The target is a translation elongation factor-like protein, possibly a single domain of it: MAGDITHYFPKVKAAVFKCRVPLAIGDAVWVKGRNTDFRQTVGSMQIDRRPIERAVKGQEIGLEVFKDVHEGDGIYLAKT

The starting nanobody, numbered sequentially rather than by an antibody scheme, is: EVQLVESGGGVVQPGGSLRLSCVASRIILSLRYTAWYRQTPGNQRDWLATITSEGRLHYADSVKGRFTVSRDNAKNTVYLQMNSLRPEDTALYYCRDLNDGYWGQGTLVTVSS

All structures and binding outcomes here are computed predictions, and none comes from an experiment.

The first variant pairs Y33N in CDR1 with L98R in CDR3, and is predicted to bind far worse than the starting design. In the starting complex, the binder's Tyr33 lies against the target loop formed by Pro51, Ile52 and Glu53, while Leu98 makes a backbone hydrogen bond to target Gln46. The variant has no reliable pose. Asparagine offers much less surface than a ring, which may matter, though the new arginine could also be responsible.

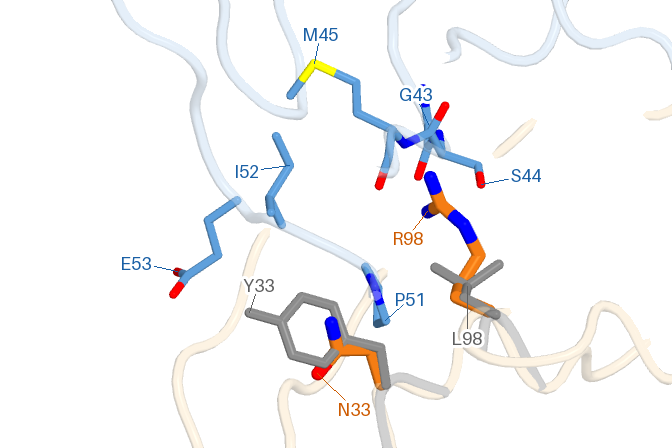
Y33N and L98R, overlaid on the earlier pose near target Ser44 and Pro51 to Glu53, with old side chains gray, new ones orange and target residues blue. The close-ups each come from a single predicted structure, whose polar contacts are dashed; the text follows the consensus of the predictions, so the two can differ.

With Y33H and L98I, predicted affinity decreases. Ile98 keeps the backbone bond to Gln46 and adds contact with target Ser44, but His33 reaches only Pro51, letting go of Ile52 and Glu53. The smaller ring seems to cover too little of the loop.

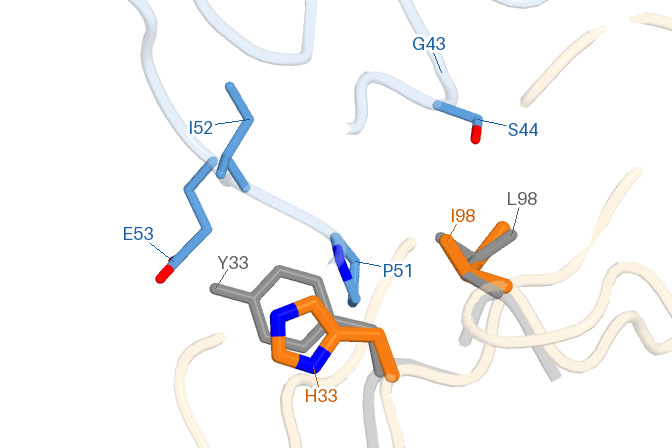
Y33H and L98I beside target Gly43, Ser44 and Pro51 to Glu53.

Combining Y33F with T52Y in CDR2 gives a much poorer predicted binder. The binder's Thr52 normally rests against target Glu53, which Tyr33 also touches. No dependable complex emerges. Phenylalanine removes only a hydroxyl, so crowding by the much larger Tyr52 is the more natural suspicion.

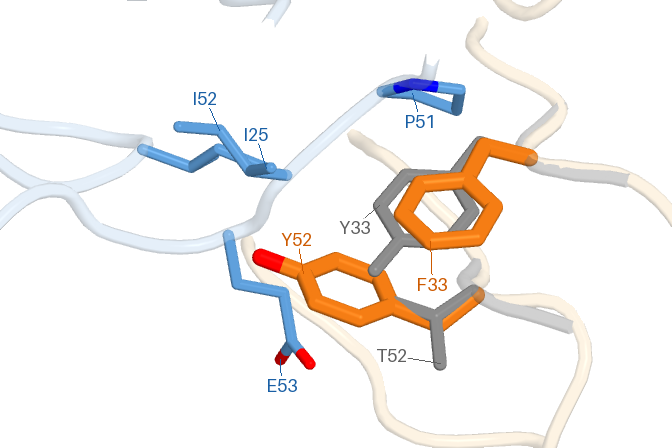
Y33F and T52Y, overlaid on the earlier pose near target Ile25 and Pro51 to Glu53.

Next come R56S in CDR2 and R96L in CDR3, and predicted affinity falls sharply. Each arginine forms a salt bridge in the starting design, Arg56 with target Glu53 and Arg96 with target Glu64. Neither replacement carries a charge, and the variant cannot be placed with confidence. Removing both ion pairs is a plausible cause, although their separate worth is unknown.

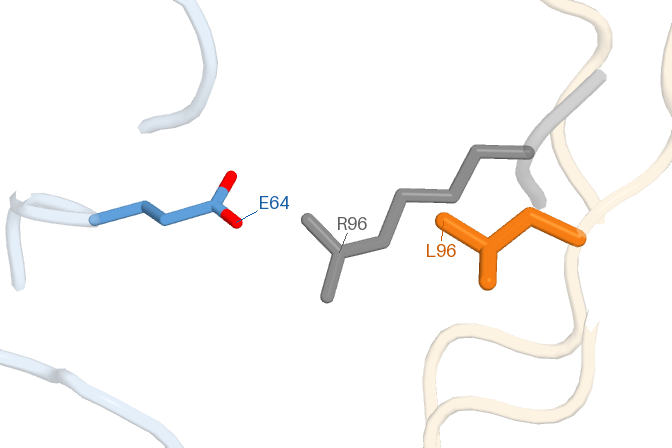
R96L beside target Glu64.

R96K together with L98F scores far below the starting design in predicted binding. Lysine keeps the positive charge that faces target Glu64, while phenylalanine puts a rigid ring on the residue whose backbone bonds to Gln46. The pose is too uncertain to show which swap causes the trouble.

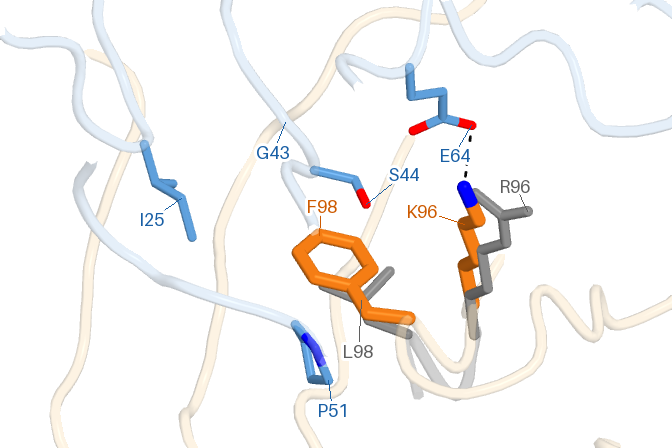
R96K and L98F among target Gly43, Ser44, Pro51 and Glu64.

The variant carrying Y33R and T52F is predicted to bind much worse. Both original residues touch target Glu53, and arginine might in principle pair with it, but no credible pose results. The variant gives up the flat ring against Pro51 and Ile52 and adds bulk at binder position 52, and either could be costly.

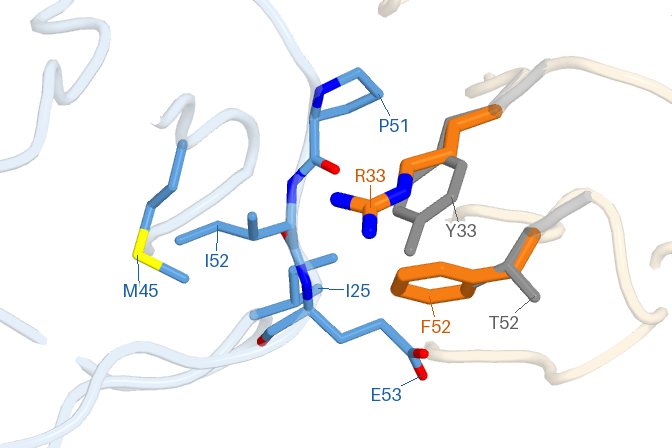
Y33R and T52F, overlaid on the earlier pose near target Met45 and Pro51 to Glu53.

For Y33K with L98I, predicted affinity drops steeply. There is no trustworthy complex, whereas the same Ile98 allowed one alongside His33. That comparison points to Lys33: a flexible, charged chain appears to be a poorer partner for the target's Pro51 loop than even a small ring.

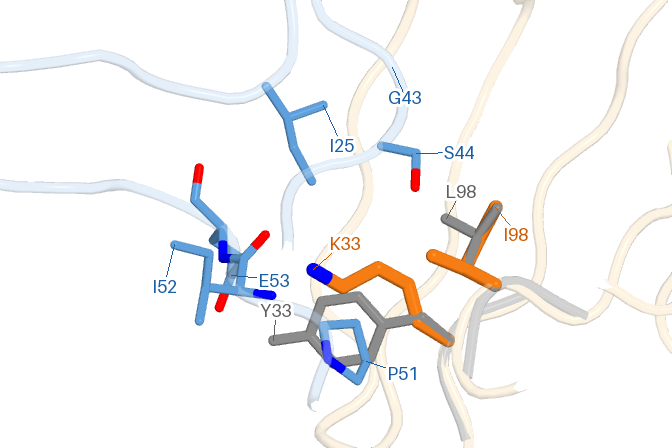
Y33K and L98I, overlaid on the earlier pose near target Ser44 and Pro51 to Glu53.

Y33L and L98V make a far poorer predicted binder, again with no settled pose. Leucine is hydrophobic but lacks the flat face that Tyr33 presents to target Pro51 and Ile52. Greasiness alone may not be enough there, though valine, which branches next to the backbone that bonds to Gln46, may share the blame.

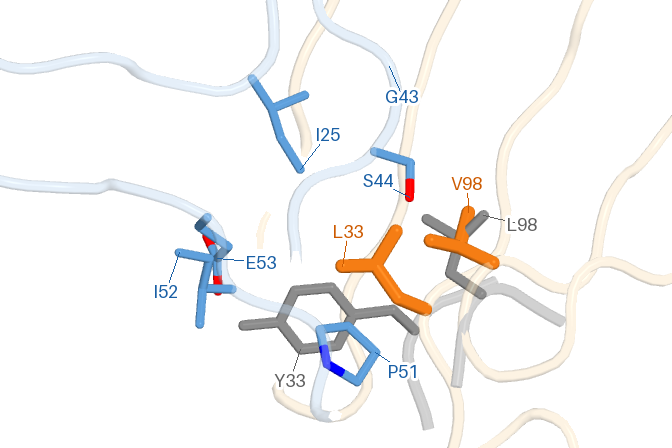
Y33L and L98V beside target Gly43, Ser44 and Pro51 to Glu53.

When Y33F is paired with L98Y, predicted affinity falls. Phe33 keeps all three of the tyrosine's partners on the target loop. Tyr98 retains the backbone bond to Gln46, lies against target Gly43 and Ser44, and hydrogen bonds to the Gly43 backbone. However, the neighboring Asn99 in CDR3 loses its own backbone bond to Gln46, so the ring may gain its contacts at the expense of the loop's fit.

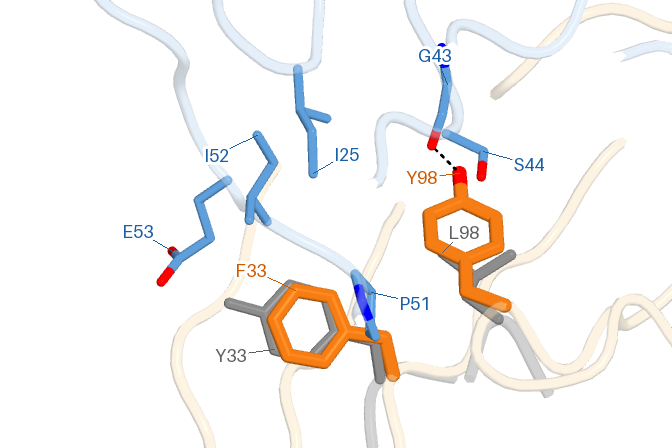
Y33F and L98Y beside target Gly43, Ser44 and Pro51 to Glu53.

With Y33W and L98N, predicted affinity increases, and this variant becomes the current lead. Trp33 covers the same Pro51, Ile52 and Glu53 with a broader ring, and Asn98 preserves the backbone bond to Gln46. Elsewhere, framework residues Tyr37 and Gln44 gain packing against target Glu64 and Lys67 respectively, and Arg96 adds a hydrogen bond to target Ser44. The binder's Glu54 also no longer sits close to the like charge of target Glu53. The whole interface seems to settle more comfortably, but the credit cannot be divided between the two swaps.

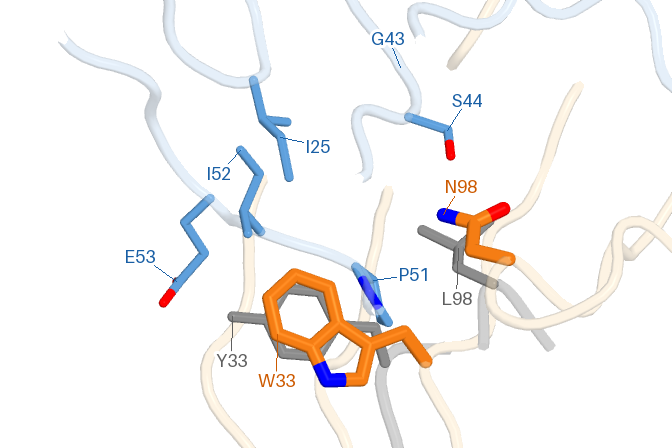
Y33W and L98N beside target Gly43, Ser44 and Pro51 to Glu53.

On this background, T50Y in CDR2 and N99F in CDR3 are predicted to bind far worse. Thr50 only grazes target Gly43, while Asn99 bonds through its backbone to Gln46 and rests on Pro51. The variant has no convincing pose. A light contact need not mean spare room, and either ring may be too large for its site.

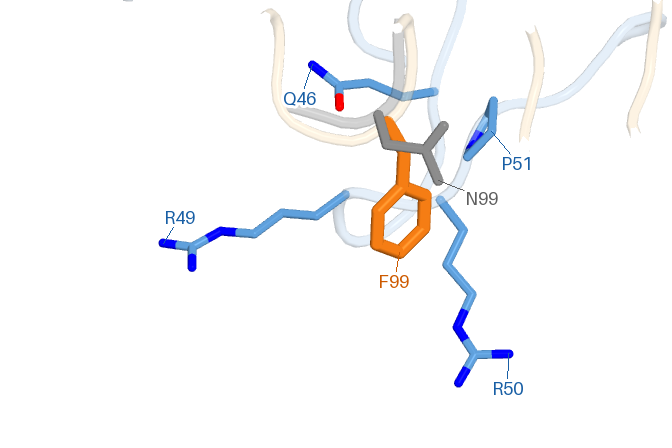
N99F beside target Gln46, Arg49, Arg50 and Pro51.

T52S with N98Y scores well below the current lead in predicted binding. Serine removes a methyl group from the residue touching target Glu53, and tyrosine enlarges the one bonded to Gln46. With no reliable complex to inspect, the cause stays open, although Tyr98 has already appeared in one weaker variant.

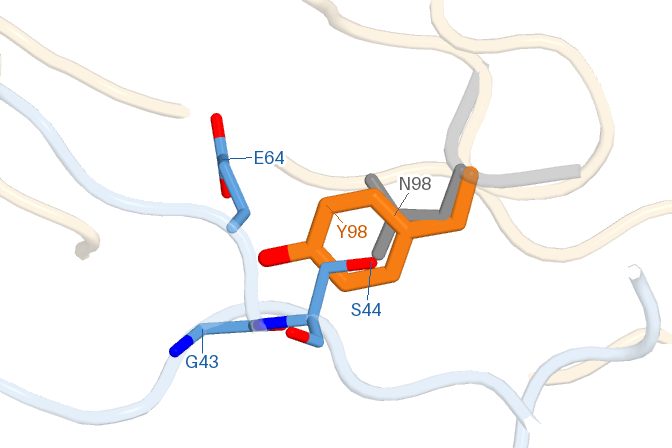
N98Y, overlaid on the earlier pose near target Gly43, Ser44 and Glu64.

Combining R96K with N98Y makes predicted affinity fall a long way. Lys96 keeps the salt bridge to target Glu64, but not the arginine's packing there or its hydrogen bond to Ser44. Tyr98 again lies on Gly43 and Ser44 and bonds to the Gly43 backbone, while holding Gln46. Further away, the binder's Tyr37, Gln44 and Arg56 lose their packing on Glu64, Lys67 and Glu53 respectively, which suggests that the nanobody sits less snugly overall.

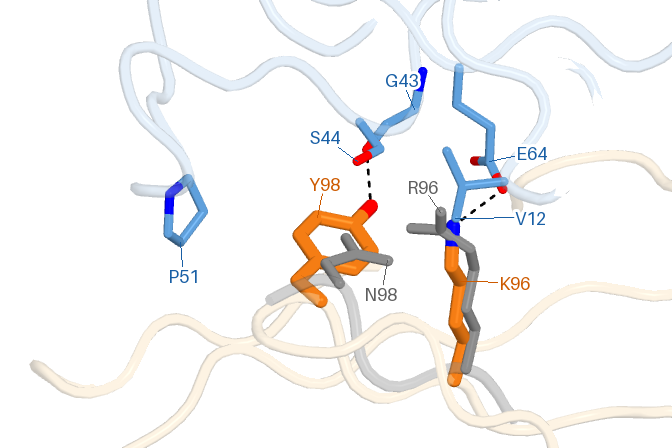
R96K and N98Y among target Val12, Gly43, Ser44 and Glu64.

The pair R96K and N98Q is predicted to bind better, and takes over as the current lead, with Trp33 retained. Lys96 again makes just the salt bridge to target Glu64. Gln98 keeps the backbone bond to Gln46 and adds a hydrogen bond to the Gly43 backbone, without the packing losses elsewhere. Only position 98 differs from the previous variant, so glutamine is clearly favored over tyrosine here, probably because a slim, flexible amide reaches Gly43 without wedging a ring against the target. Whether lysine helps or is merely tolerated is unresolved.

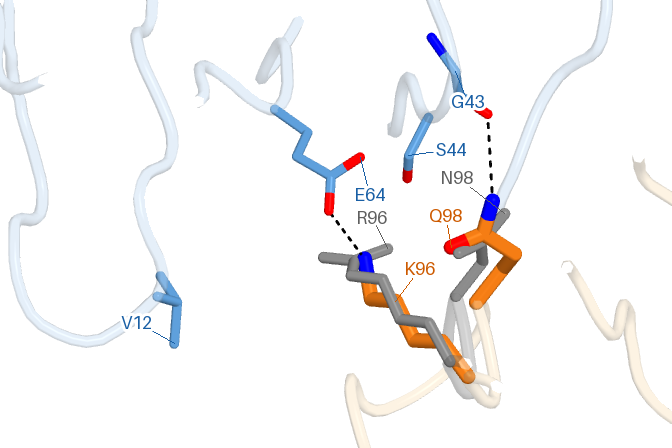
R96K and N98Q among target Val12, Gly43, Ser44 and Glu64.

K96Y and N99Y together yield a much poorer predicted binder than the current lead. The first swap removes the charge paired with target Glu64, and the second puts a ring where Asn99 meets Gln46 and Pro51. The complex cannot be modelled with confidence, echoing the earlier variants that neutralized position 96 or made position 99 aromatic.

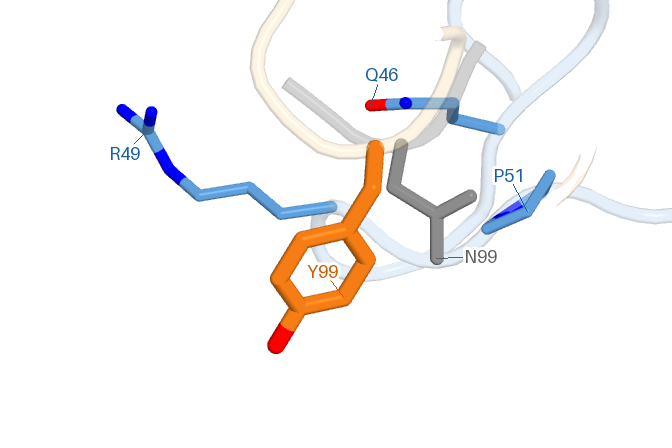
N99Y, overlaid on the earlier pose near target Gln46, Arg49 and Pro51.

With H58K in CDR2 and N99E, predicted affinity decreases. His58 touches target Ile25 and both packs against and hydrogen bonds to Glu53. Lys58 forms a salt bridge with Glu53, but loses Ile25 and comes close to the positive charge of target Arg54. Glu99 keeps the backbone bond to Gln46 but leaves Pro51. The binder's Thr52 and Arg56 also lose packing on Glu53, as does Gln44 on Lys67. The extra ion pair apparently cannot repay the lost packing and the nearby repulsion.

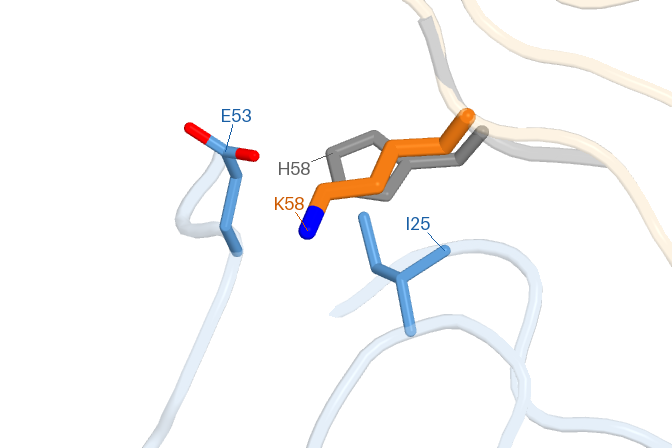
H58K beside target Ile25 and Glu53.

The variant with T52Y and R56Y is predicted to bind far worse. Both CDR2 residues touch target Glu53, and Arg56 supplies a salt bridge to it. No dependable pose remains, plausibly because two neutral rings crowd the glutamate while taking away its charged partner.

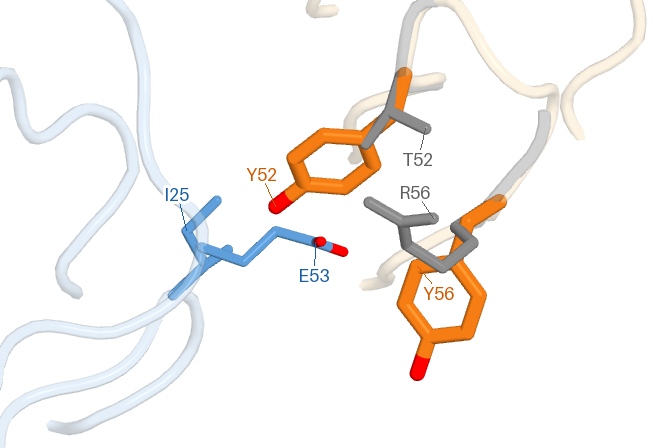
T52Y and R56Y, overlaid on the earlier pose near target Ile25 and Glu53.

The best design overall carries Y33W, R96K and L98Q, the last reached by way of asparagine. It is predicted to bind far better than the starting nanobody, and its interface is modelled with confidence.

Its sequence is: EVQLVESGGGVVQPGGSLRLSCVASRIILSLRWTAWYRQTPGNQRDWLATITSEGRLHYADSVKGRFTVSRDNAKNTVYLQMNSLRPEDTALYYCKDQNDGYWGQGTLVTVSS

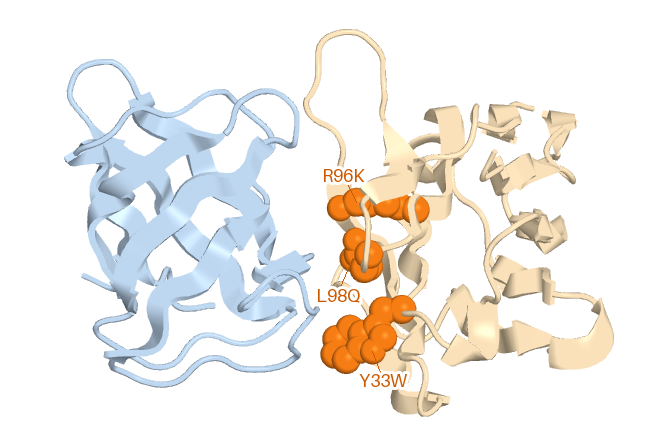
The final complex, with the target pale blue, the binder pale orange and side chains that differ from the start as orange spheres.

The predictions favor a broad aromatic side chain at binder position 33, covering the target's Pro51 to Glu53 loop. Tryptophan is in the best design, and every variant with a non-aromatic residue there fares badly. They also favor a positive partner for each of two target glutamates: Arg56 for Glu53, and lysine or arginine at 96 for Glu64. Around Glu53, the compact Thr52 and His58 are best kept, the histidine also reaching Ile25.

In CDR3, positions 98 and 99 hold target Gln46 through backbone hydrogen bonds, and amide side chains suit them: glutamine at 98 to reach Gly43, and asparagine at 99 against Pro51. The framework, never varied, supplies the rest, with Trp47 on target Ile25, Gly26, Thr41 and Gly43, Tyr37 on Glu64 and Phe66, and Gln44 on Phe66, Lys67 and the Arg39 backbone.

Since all swaps came in pairs, the warnings are inferences. The predictions argue against aromatic rings at binder positions 50, 52, 98 and 99, against removing the charges at 56 and 96, and against gaining one local contact at the cost of packing across the rest of the interface.